# Reading the interface of a minibinder against a Bradyrhizobium neutral endopeptidase

The starting design is a 94-residue minibinder that lays three strands against a neutral endopeptidase from Bradyrhizobium. The target sequence may be just one domain of that protein.

Target: MSDPVSTIFEKASVKQGTEMTEAILSIDAFIEGNNQRAPLQIIVFAPERTDQSEYACLVRAPSLLGPDKLIYGIDQEQAKSLAIGFVKRLLKDKRLVDGSGKALKF

Starting design: MREFRRKVEELAKEFDLFPAAGLGERPDGKRVLYLQFFRKDGSEIFFIKSTSPSKSKARGVSRDLLRRLFEAFQRGEEEEFRALLEEILEELLQ

In silico complex, binder last:
């Protein structure tokens, strides 16, 4: 059963190659709530080796996190999976819309 | 491995935290753990690296607790692991 939020991940991953490091997820949207709409940008970068035995994905979401966060894993796939899961948890109770106000699912 | 993840998720829920628990096993049978806890605002309160407690980021937690946590994990001592992790979280959130 697909989570409505997972659709956004697939669309966002098309933004590959816009930075020095590859992005595996890019969300550019708004959070709606209490008659307000706040801009939201989230970028998850491709897993990079942080030393000889571990990988990490950088998660950038200034309006939600402030500083960037690193999510670690034993290999590239685990780091990626955990980082995407972290973003899903950050957005679990939020209503996302695009610039035209249409609901986004992710 | 599944039982360890369940205990991490249980404790995270009790402490209103988000966990990221990367679990694995090397070909030699050694278990690997990357464990992070975040508050709902995304701030990180705890990070432990797999087989290297000395390289773990867990400010405000004794190195003895971190070592004992790694040892319980490696030995498969699920009850001890949970008890140690709870102690660590209580210490961090006081």
């Amino acid at each position: 059963m697909s989570d409505p939020v997972s659709t956004i991940f697939e669309k966002a991953s098309v933004k590959q190659g816009t930075e020095m490091t590859e992005a595996i997820l890019s969300i550019d949207a708004f959070i709606e709530g209490n008659n307000q709409r706040a801009p939201l940008q989230i970028i998850v970068f491709a897993p990079e080796r942080t030393d000889q035995s571990e990988y990490a994905c950088l998660v950038r979401a200034p309006s939600l996190l402030g500083p960037d966060k690193l999510i670690y894993g034993i290999d590239q796939e685990q780091a990626k999976s955990l980082a995407i899961g972290f973003v899903k948890r950050l957005l679990k109770d939020k209503r996302l819309v695009d610039g035209s106000g249409k609901a986004l699912k992710f | 491995m599944r039982e360890f993840r369940r205990k991490v998720e249980e404790l995270a829920k009790e402490f209103d935290l988000f966990p990221a628990a990367g679990l694995g096993e090397r070909p030699d049978g050694k278990r690997v753990l990357y464990l992070q806890f975040f508050r709902k605002d995304g701030s990180e309160i705890f990070f432990i690296k797999s087989t290297s407690p000395s390289k773990s980021k867990a400010r405000g937690v004794s190195r003895d607790l971190l070592r004992r946590l790694f040892e319980a994990f490696q030995r498969g001592e699920e009850e001890e692991f949970r008890a140690l992790l709870e102690e660590i979280l209580e210490e961090l959130l006081q």

In the binder's first strand, F18 rests against R89 and L90 of a target helix, while the backbones of P19 and L23 hydrogen-bond to target R89 and Q78. In the second, V32 meets target I74, Y34 covers target E54, Y72, G73 and I74, Q36 hydrogen-bonds to the target backbone at L70 and Y72, and F38 contacts target I71 and F86. In the third, F47 lies against target Y72, and K49 forms a salt bridge with target E54.

All structures and outcomes here are computed predictions of the interface, not measurements. Each mutant is made from, and compared with, the best design so far, called the reference. All mutations are in the binder.

## F38V

After F38V, is the binder predicted to bind more or less avidly?

Result: Less avidly, it seems. F38, in the second strand, sets its ring against the hydrophobic target residues I71 and F86. Valine is probably too short to span them, though the mutant yields no reliable placement in which to check.

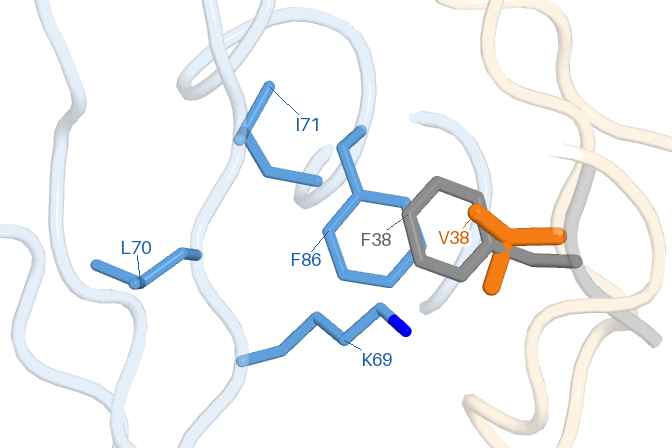
F38V near target K69, L70, I71 and F86, with the old side chain gray, the new one orange and target residues blue. The close-ups each come from a single predicted structure, whose polar contacts are dashed; the description keeps to bonds found in a majority of the models.

## K40E

In the computational model, does K40E tighten or loosen the complex?

Result: It tightens the complex greatly. The loop residue K40 only grazes target L90, while E40 sits near target D93, a like charge that would normally repel it. Binder F18 gains contact with target F86, and P19 loses its backbone hydrogen bond to target R89. These contacts do not readily explain so large a gain. K40E is carried forward in the new reference.

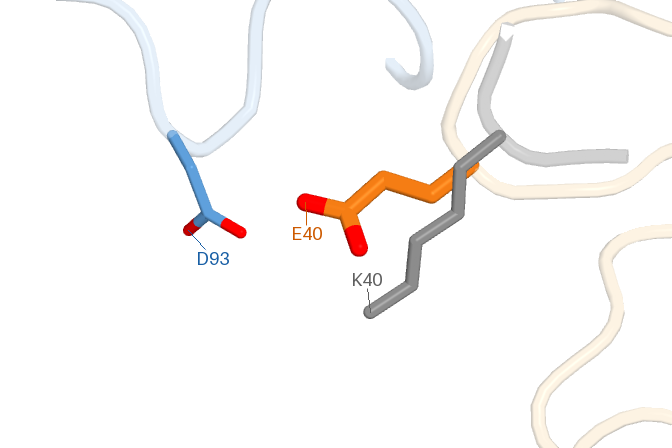
K40E with target D93.

## V32F

Evaluate V32F: is it a better, worse or equivalent binder in prediction?

Result: A worse predicted binder. V32, in the second strand, nestles against target I74. Phenylalanine keeps that contact and reaches target S53, whose backbone also gains a hydrogen bond from binder R26. However, binder Y34 loses I74, suggesting that the ring adds contact at a neighbor's expense.

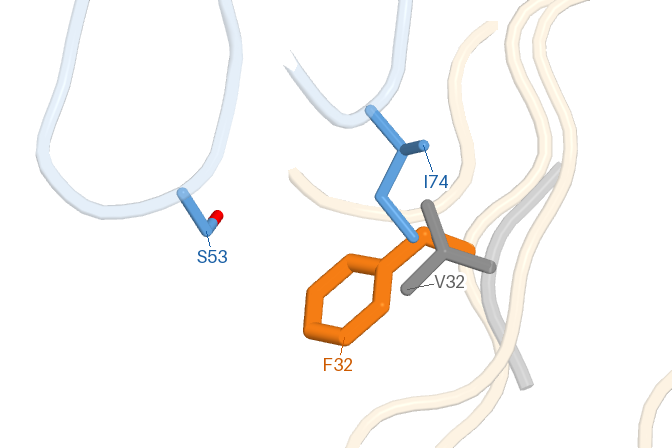
V32F with target S53 and I74.

## A20K

Is the A20K mutant expected to hold onto the target as well as the reference does?

Result: No, it is expected to hold on far less well. A20, in the first strand, lightly touches target I71 and L82. With lysine the binder shifts, K20 ends up skimming target D51, and binder V32 and Y34 both lose target I74. A long, charged side chain probably cannot settle into the hydrophobic spot that alanine occupies.

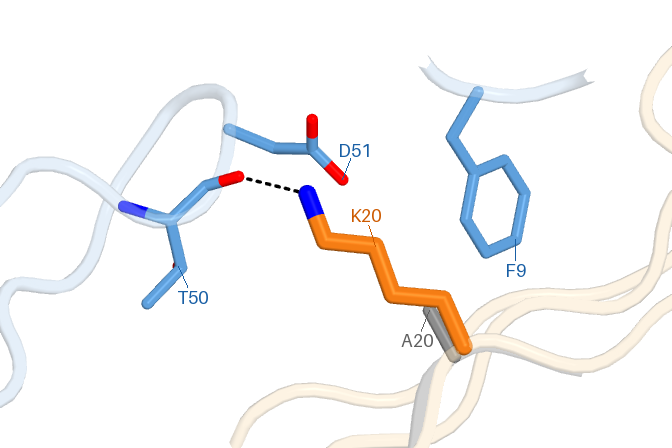
A20K with target F9, T50 and D51, the old binder laid onto the new pose.

## A21L

Does A21L make predicted binding more or less avid?

Result: Much less avid. A21, in the first strand, has only marginal contact with target L82. Leucine merely brushes target Q78 and L82, and binder Y34 gains a hydrogen bond to the backbone of target S53. The contacts leave the drop unexplained.

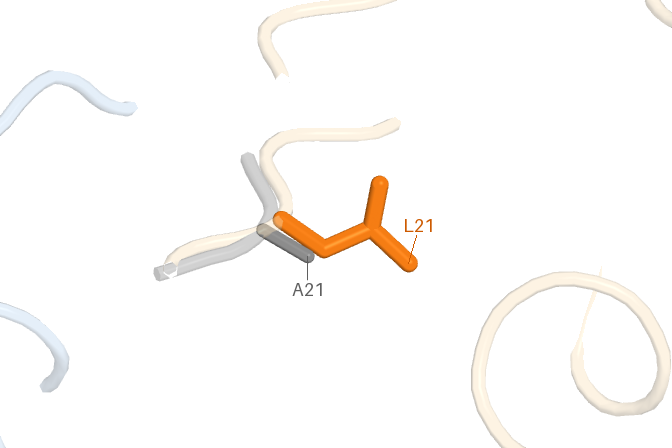
Close-up of A21L, with no target residue near enough to be drawn.

## Q36F

Does Q36F tighten or loosen the modelled complex?

Result: It loosens the modelled complex considerably. From the second strand, Q36 lies against target Y72 and hydrogen-bonds to the backbone of target L70 and Y72. Phenylalanine contacts target I71 and Y72 but cannot make those bonds. Leaving the target's backbone groups without their partner probably costs more than the ring, or a new salt bridge from binder E44 to target K69, repays.

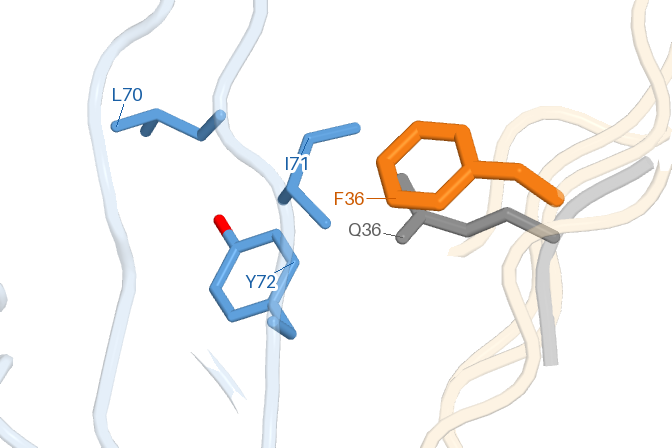
Q36F with target L70, I71 and Y72.

## L23P

Evaluate L23P: is the predicted binder better, worse or equivalent?

Result: A far worse predicted binder. The first-strand residue L23 hydrogen-bonds through its backbone to target Q78, and proline keeps this bond, so the contacts offer no explanation. Proline restricts the backbone and lacks an amide hydrogen, which may disturb the strand.

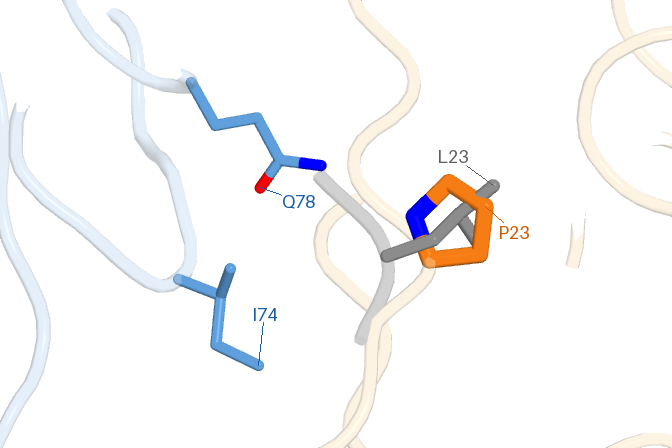
L23P with target I74 and Q78.

## G22E

In the model, does the G22E mutant hold on as well as the reference?

Result: No, its modelled hold is far weaker, and no dependable pose emerges. G22, in the first strand, lies in light contact with target Y72, G73, Q78 and L82. Glycine has no side chain, so glutamate probably forces both bulk and charge into a very narrow space.

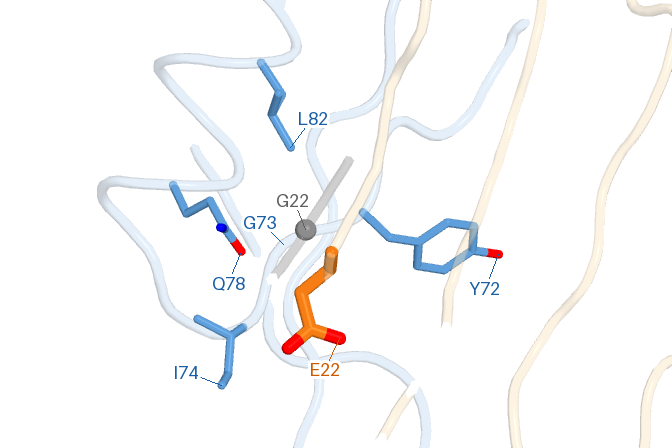
G22E with target Y72, G73, I74, Q78 and L82.

## G22S

After G22S, is binding expected to be more or less avid?

Result: Much less avid, it seems. Unlike glycine, serine hydrogen-bonds to target Q78 and the backbone of target Y72, and it presses against target G73. Meanwhile binder L23 loses its backbone bond to Q78, and binder Y34 loses G73. Even a small side chain appears to displace established contacts.

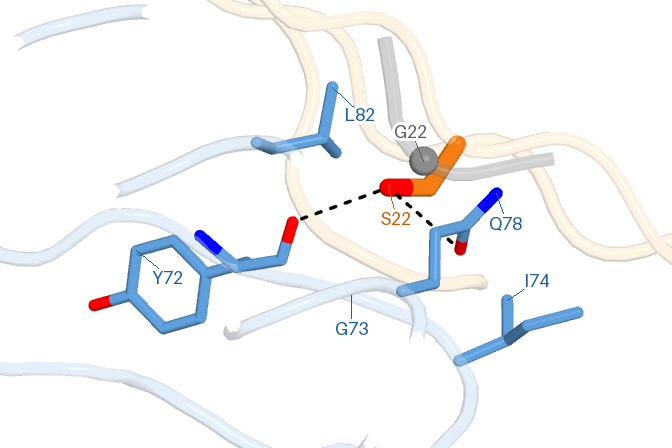
G22S with target Y72, G73, I74, Q78 and L82.

## G24L

In the computational model, does G24L tighten or loosen the complex?

Result: It loosens the complex sharply. G24, further along the first strand, just reaches target I74. Leucine might seem a natural partner for isoleucine, but the mutant cannot be placed with confidence. The strand may need to pass too close to the target to accommodate it.

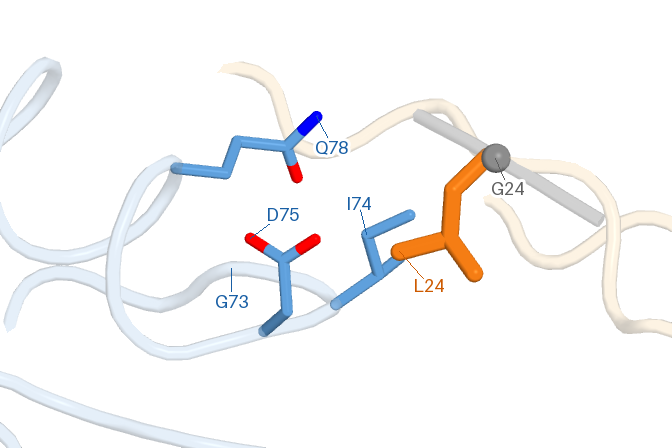
G24L with target G73, I74, D75 and Q78, the mutant laid onto the earlier design's pose.

## A21Y

Evaluate A21Y: does the prediction make it better, worse or equivalent?

Result: A far worse binder in prediction. Tyrosine, like alanine, only grazes target L82, so the contacts again reveal little. Since leucine also fares badly, bulk here may disturb the binder's own structure.

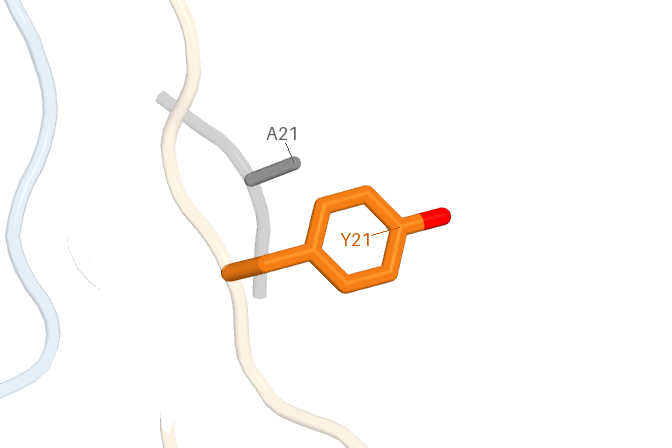
Close-up of A21Y, with no target residue near enough to be drawn.

## R5K

Is the R5K mutant predicted to keep its hold on the target?

Result: No, it is predicted to hold on far less well, with no trustworthy placement. R5, in the binder's first helix, makes only glancing contact with target Q78 and L82, which hardly accounts for the loss. Lysine keeps the positive charge, so arginine's reach or its flat, hydrogen-bonding tip may be what matters.

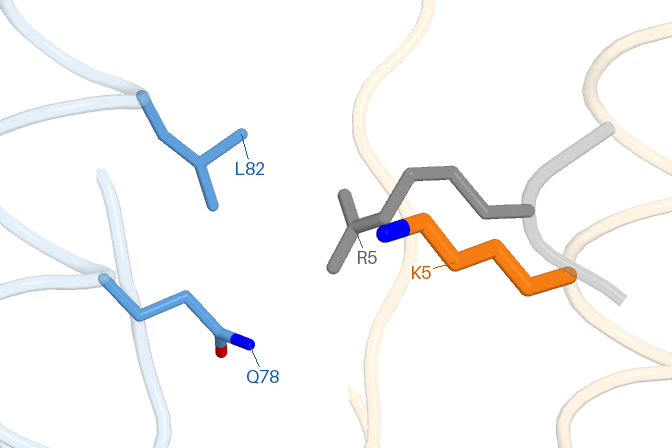
R5K with target Q78 and L82, the mutant laid onto the earlier design's pose.

## F38M

With F38M, is the binder predicted to bind more or less avidly?

Result: Far less avidly, it seems. Methionine keeps phenylalanine's contact with target F86 but trades target I71 for K69. Binder F18 gains target L90, and binder G42 forms a backbone hydrogen bond to target K69. Yet Y34 loses target I74, and Q36 loses its bonds to the target backbone. Taken with F38V, this suggests that the broad, rigid ring helps seat the whole second strand.

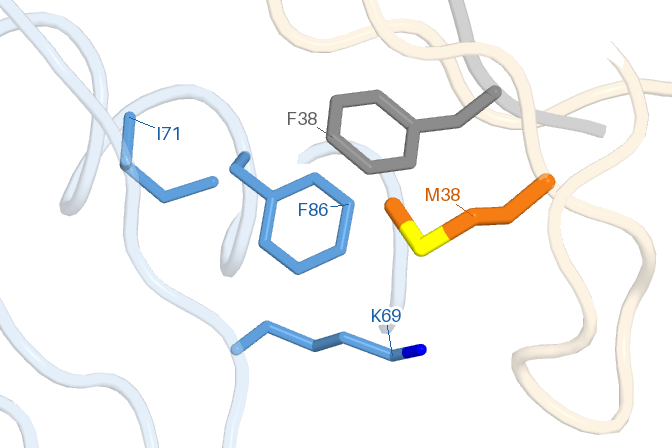
F38M with target K69, I71 and F86.

## F18M

Does F18M tighten or loosen the computed complex?

Result: It tightens the computed complex. In the reference, F18 in the first strand contacts F86 and R89 on the target helix. Methionine keeps these and adds target L90. Binder P19 also settles against R89, although Y34 gives up a hydrogen bond to target E54. A flexible hydrophobic chain may follow this helical surface better than a ring does. F18M joins K40E in the new reference.

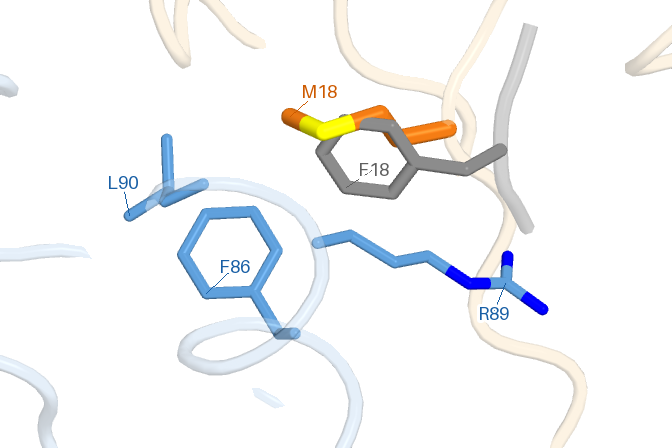
F18M with target F86, R89 and L90.

## L23F

Evaluate L23F: better, worse or equivalent as a predicted binder?

Result: A much worse predicted binder. The backbone bond from position 23 to target Q78 survives and binder Y34 regains its hydrogen bond to target E54, but M18 loses target F86. As proline also keeps the Q78 bond and fares badly, leucine's shape may help to position the first strand.

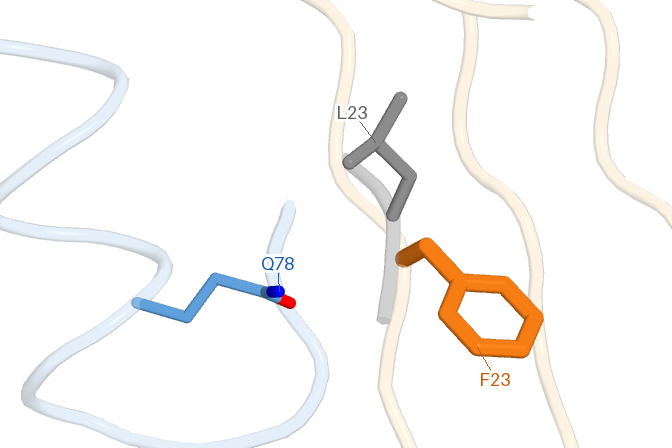
L23F with target Q78, the old binder laid onto the new pose.

## G22W

Is the G22W mutant expected to hold on as well as the reference?

Result: No, its expected hold is far poorer, and its position on the target is uncertain. G22 now skims target Y72, G73, I74, Q78 and L82. A gap that seems too tight for serine is unlikely to admit tryptophan.

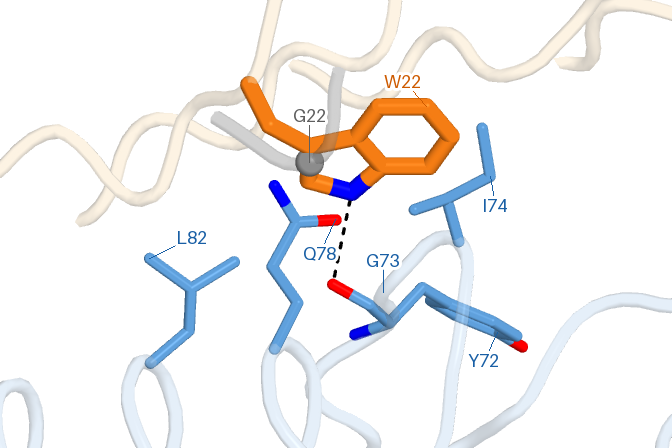
G22W with target Y72, G73, I74, Q78 and L82.

## P19A

After P19A, is modelled binding more or less avid?

Result: Much less avid, with no convincing pose. In the current reference, P19 in the first strand both rests against target R89 and hydrogen-bonds to it through the backbone. Alanine could in principle make that bond, so proline's ring probably contributes contact surface or a fixed backbone shape.

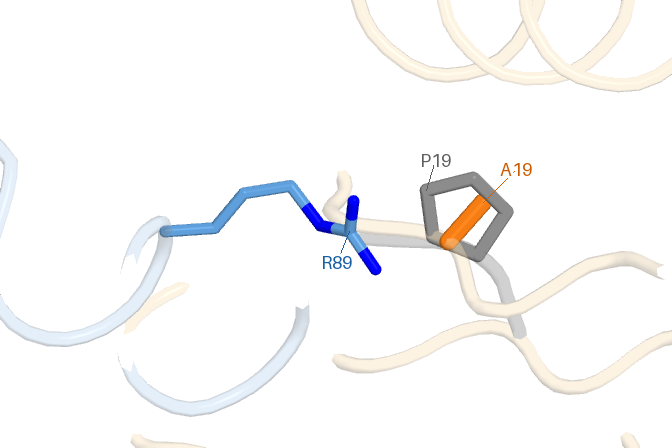
P19A with target R89.

## R26H

In the computational model, does R26H tighten or loosen the complex?

Result: Neither; the modelled complex is about as tight as before. R26, in the first strand, brushes the target loop residues Q52 and S53, and histidine brushes only S53. Little seems to depend on this light contact. The reference keeps arginine.

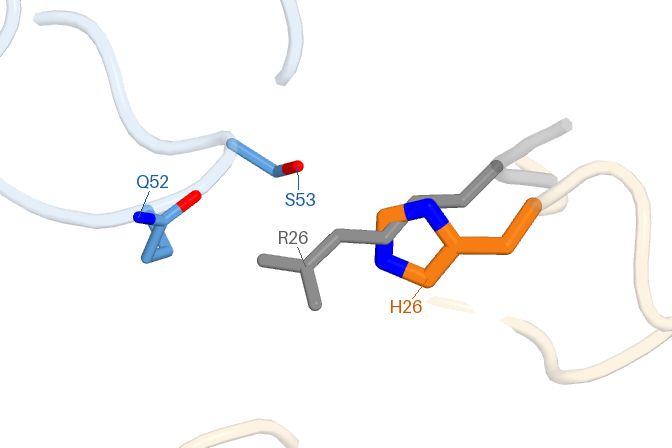
R26H with target Q52 and S53.

## G22N

Evaluate G22N: is it predicted to be better, worse or equivalent?

Result: A far worse predicted binder, without a reliable placement. Asparagine replaces glycine's close approach to target Y72, G73, I74, Q78 and L82 with a polar side chain. Charged, small, aromatic and amide replacements all fare badly here, pointing to lack of room as the common cause.

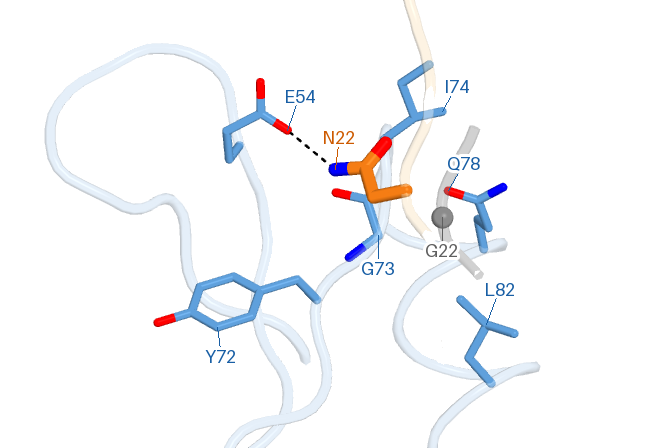
G22N with target E54, Y72, G73, I74, Q78 and L82.

## The best design

The best design carries K40E and F18M. It is predicted to bind far better than the starting design, and its interface is modelled with confidence.

Final sequence: MREFRRKVEELAKEFDLMPAAGLGERPDGKRVLYLQFFREDGSEIFFIKSTSPSKSKARGVSRDLLRRLFEAFQRGEEEEFRALLEEILEELLQ

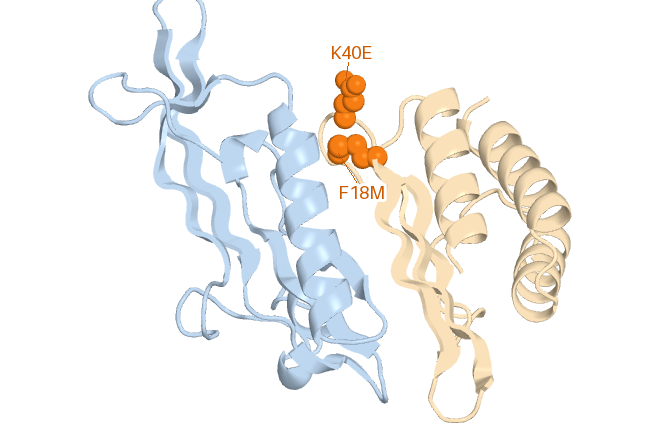
The whole final complex, with the target pale blue, the binder pale orange and the side chains that differ from the start as orange spheres.

## What this target wants from a binder

The predictions favor hydrophobic side chains of particular shapes against the target's helix and strand: flexible methionine at binder position 18 for target F86, R89 and L90, proline at 19 for target R89, and an aromatic ring at 38 for target I71 and F86. At 32, compact valine suits target I74 better than phenylalanine does.

They also favor glutamine at 36 to bond with the target backbone, and leucine at 23, whose backbone bonds to target Q78. Binder Y34, F47 and K49 complete the interface around target E54 and Y72 to I74, but they are never mutated, so their importance is untested. Glutamate at 40 and arginine at 5 are both preferred to lysine, for reasons the contacts leave unclear, while position 26 accepts arginine or histidine.

Above all, the predictions favor keeping the first strand slim, with alanine at 20 and 21 and glycine at 22 and 24. Avoid adding bulk there, swapping the polar side chain at 36 for a hydrophobic ring, or assuming that a residue with little target contact is free to change.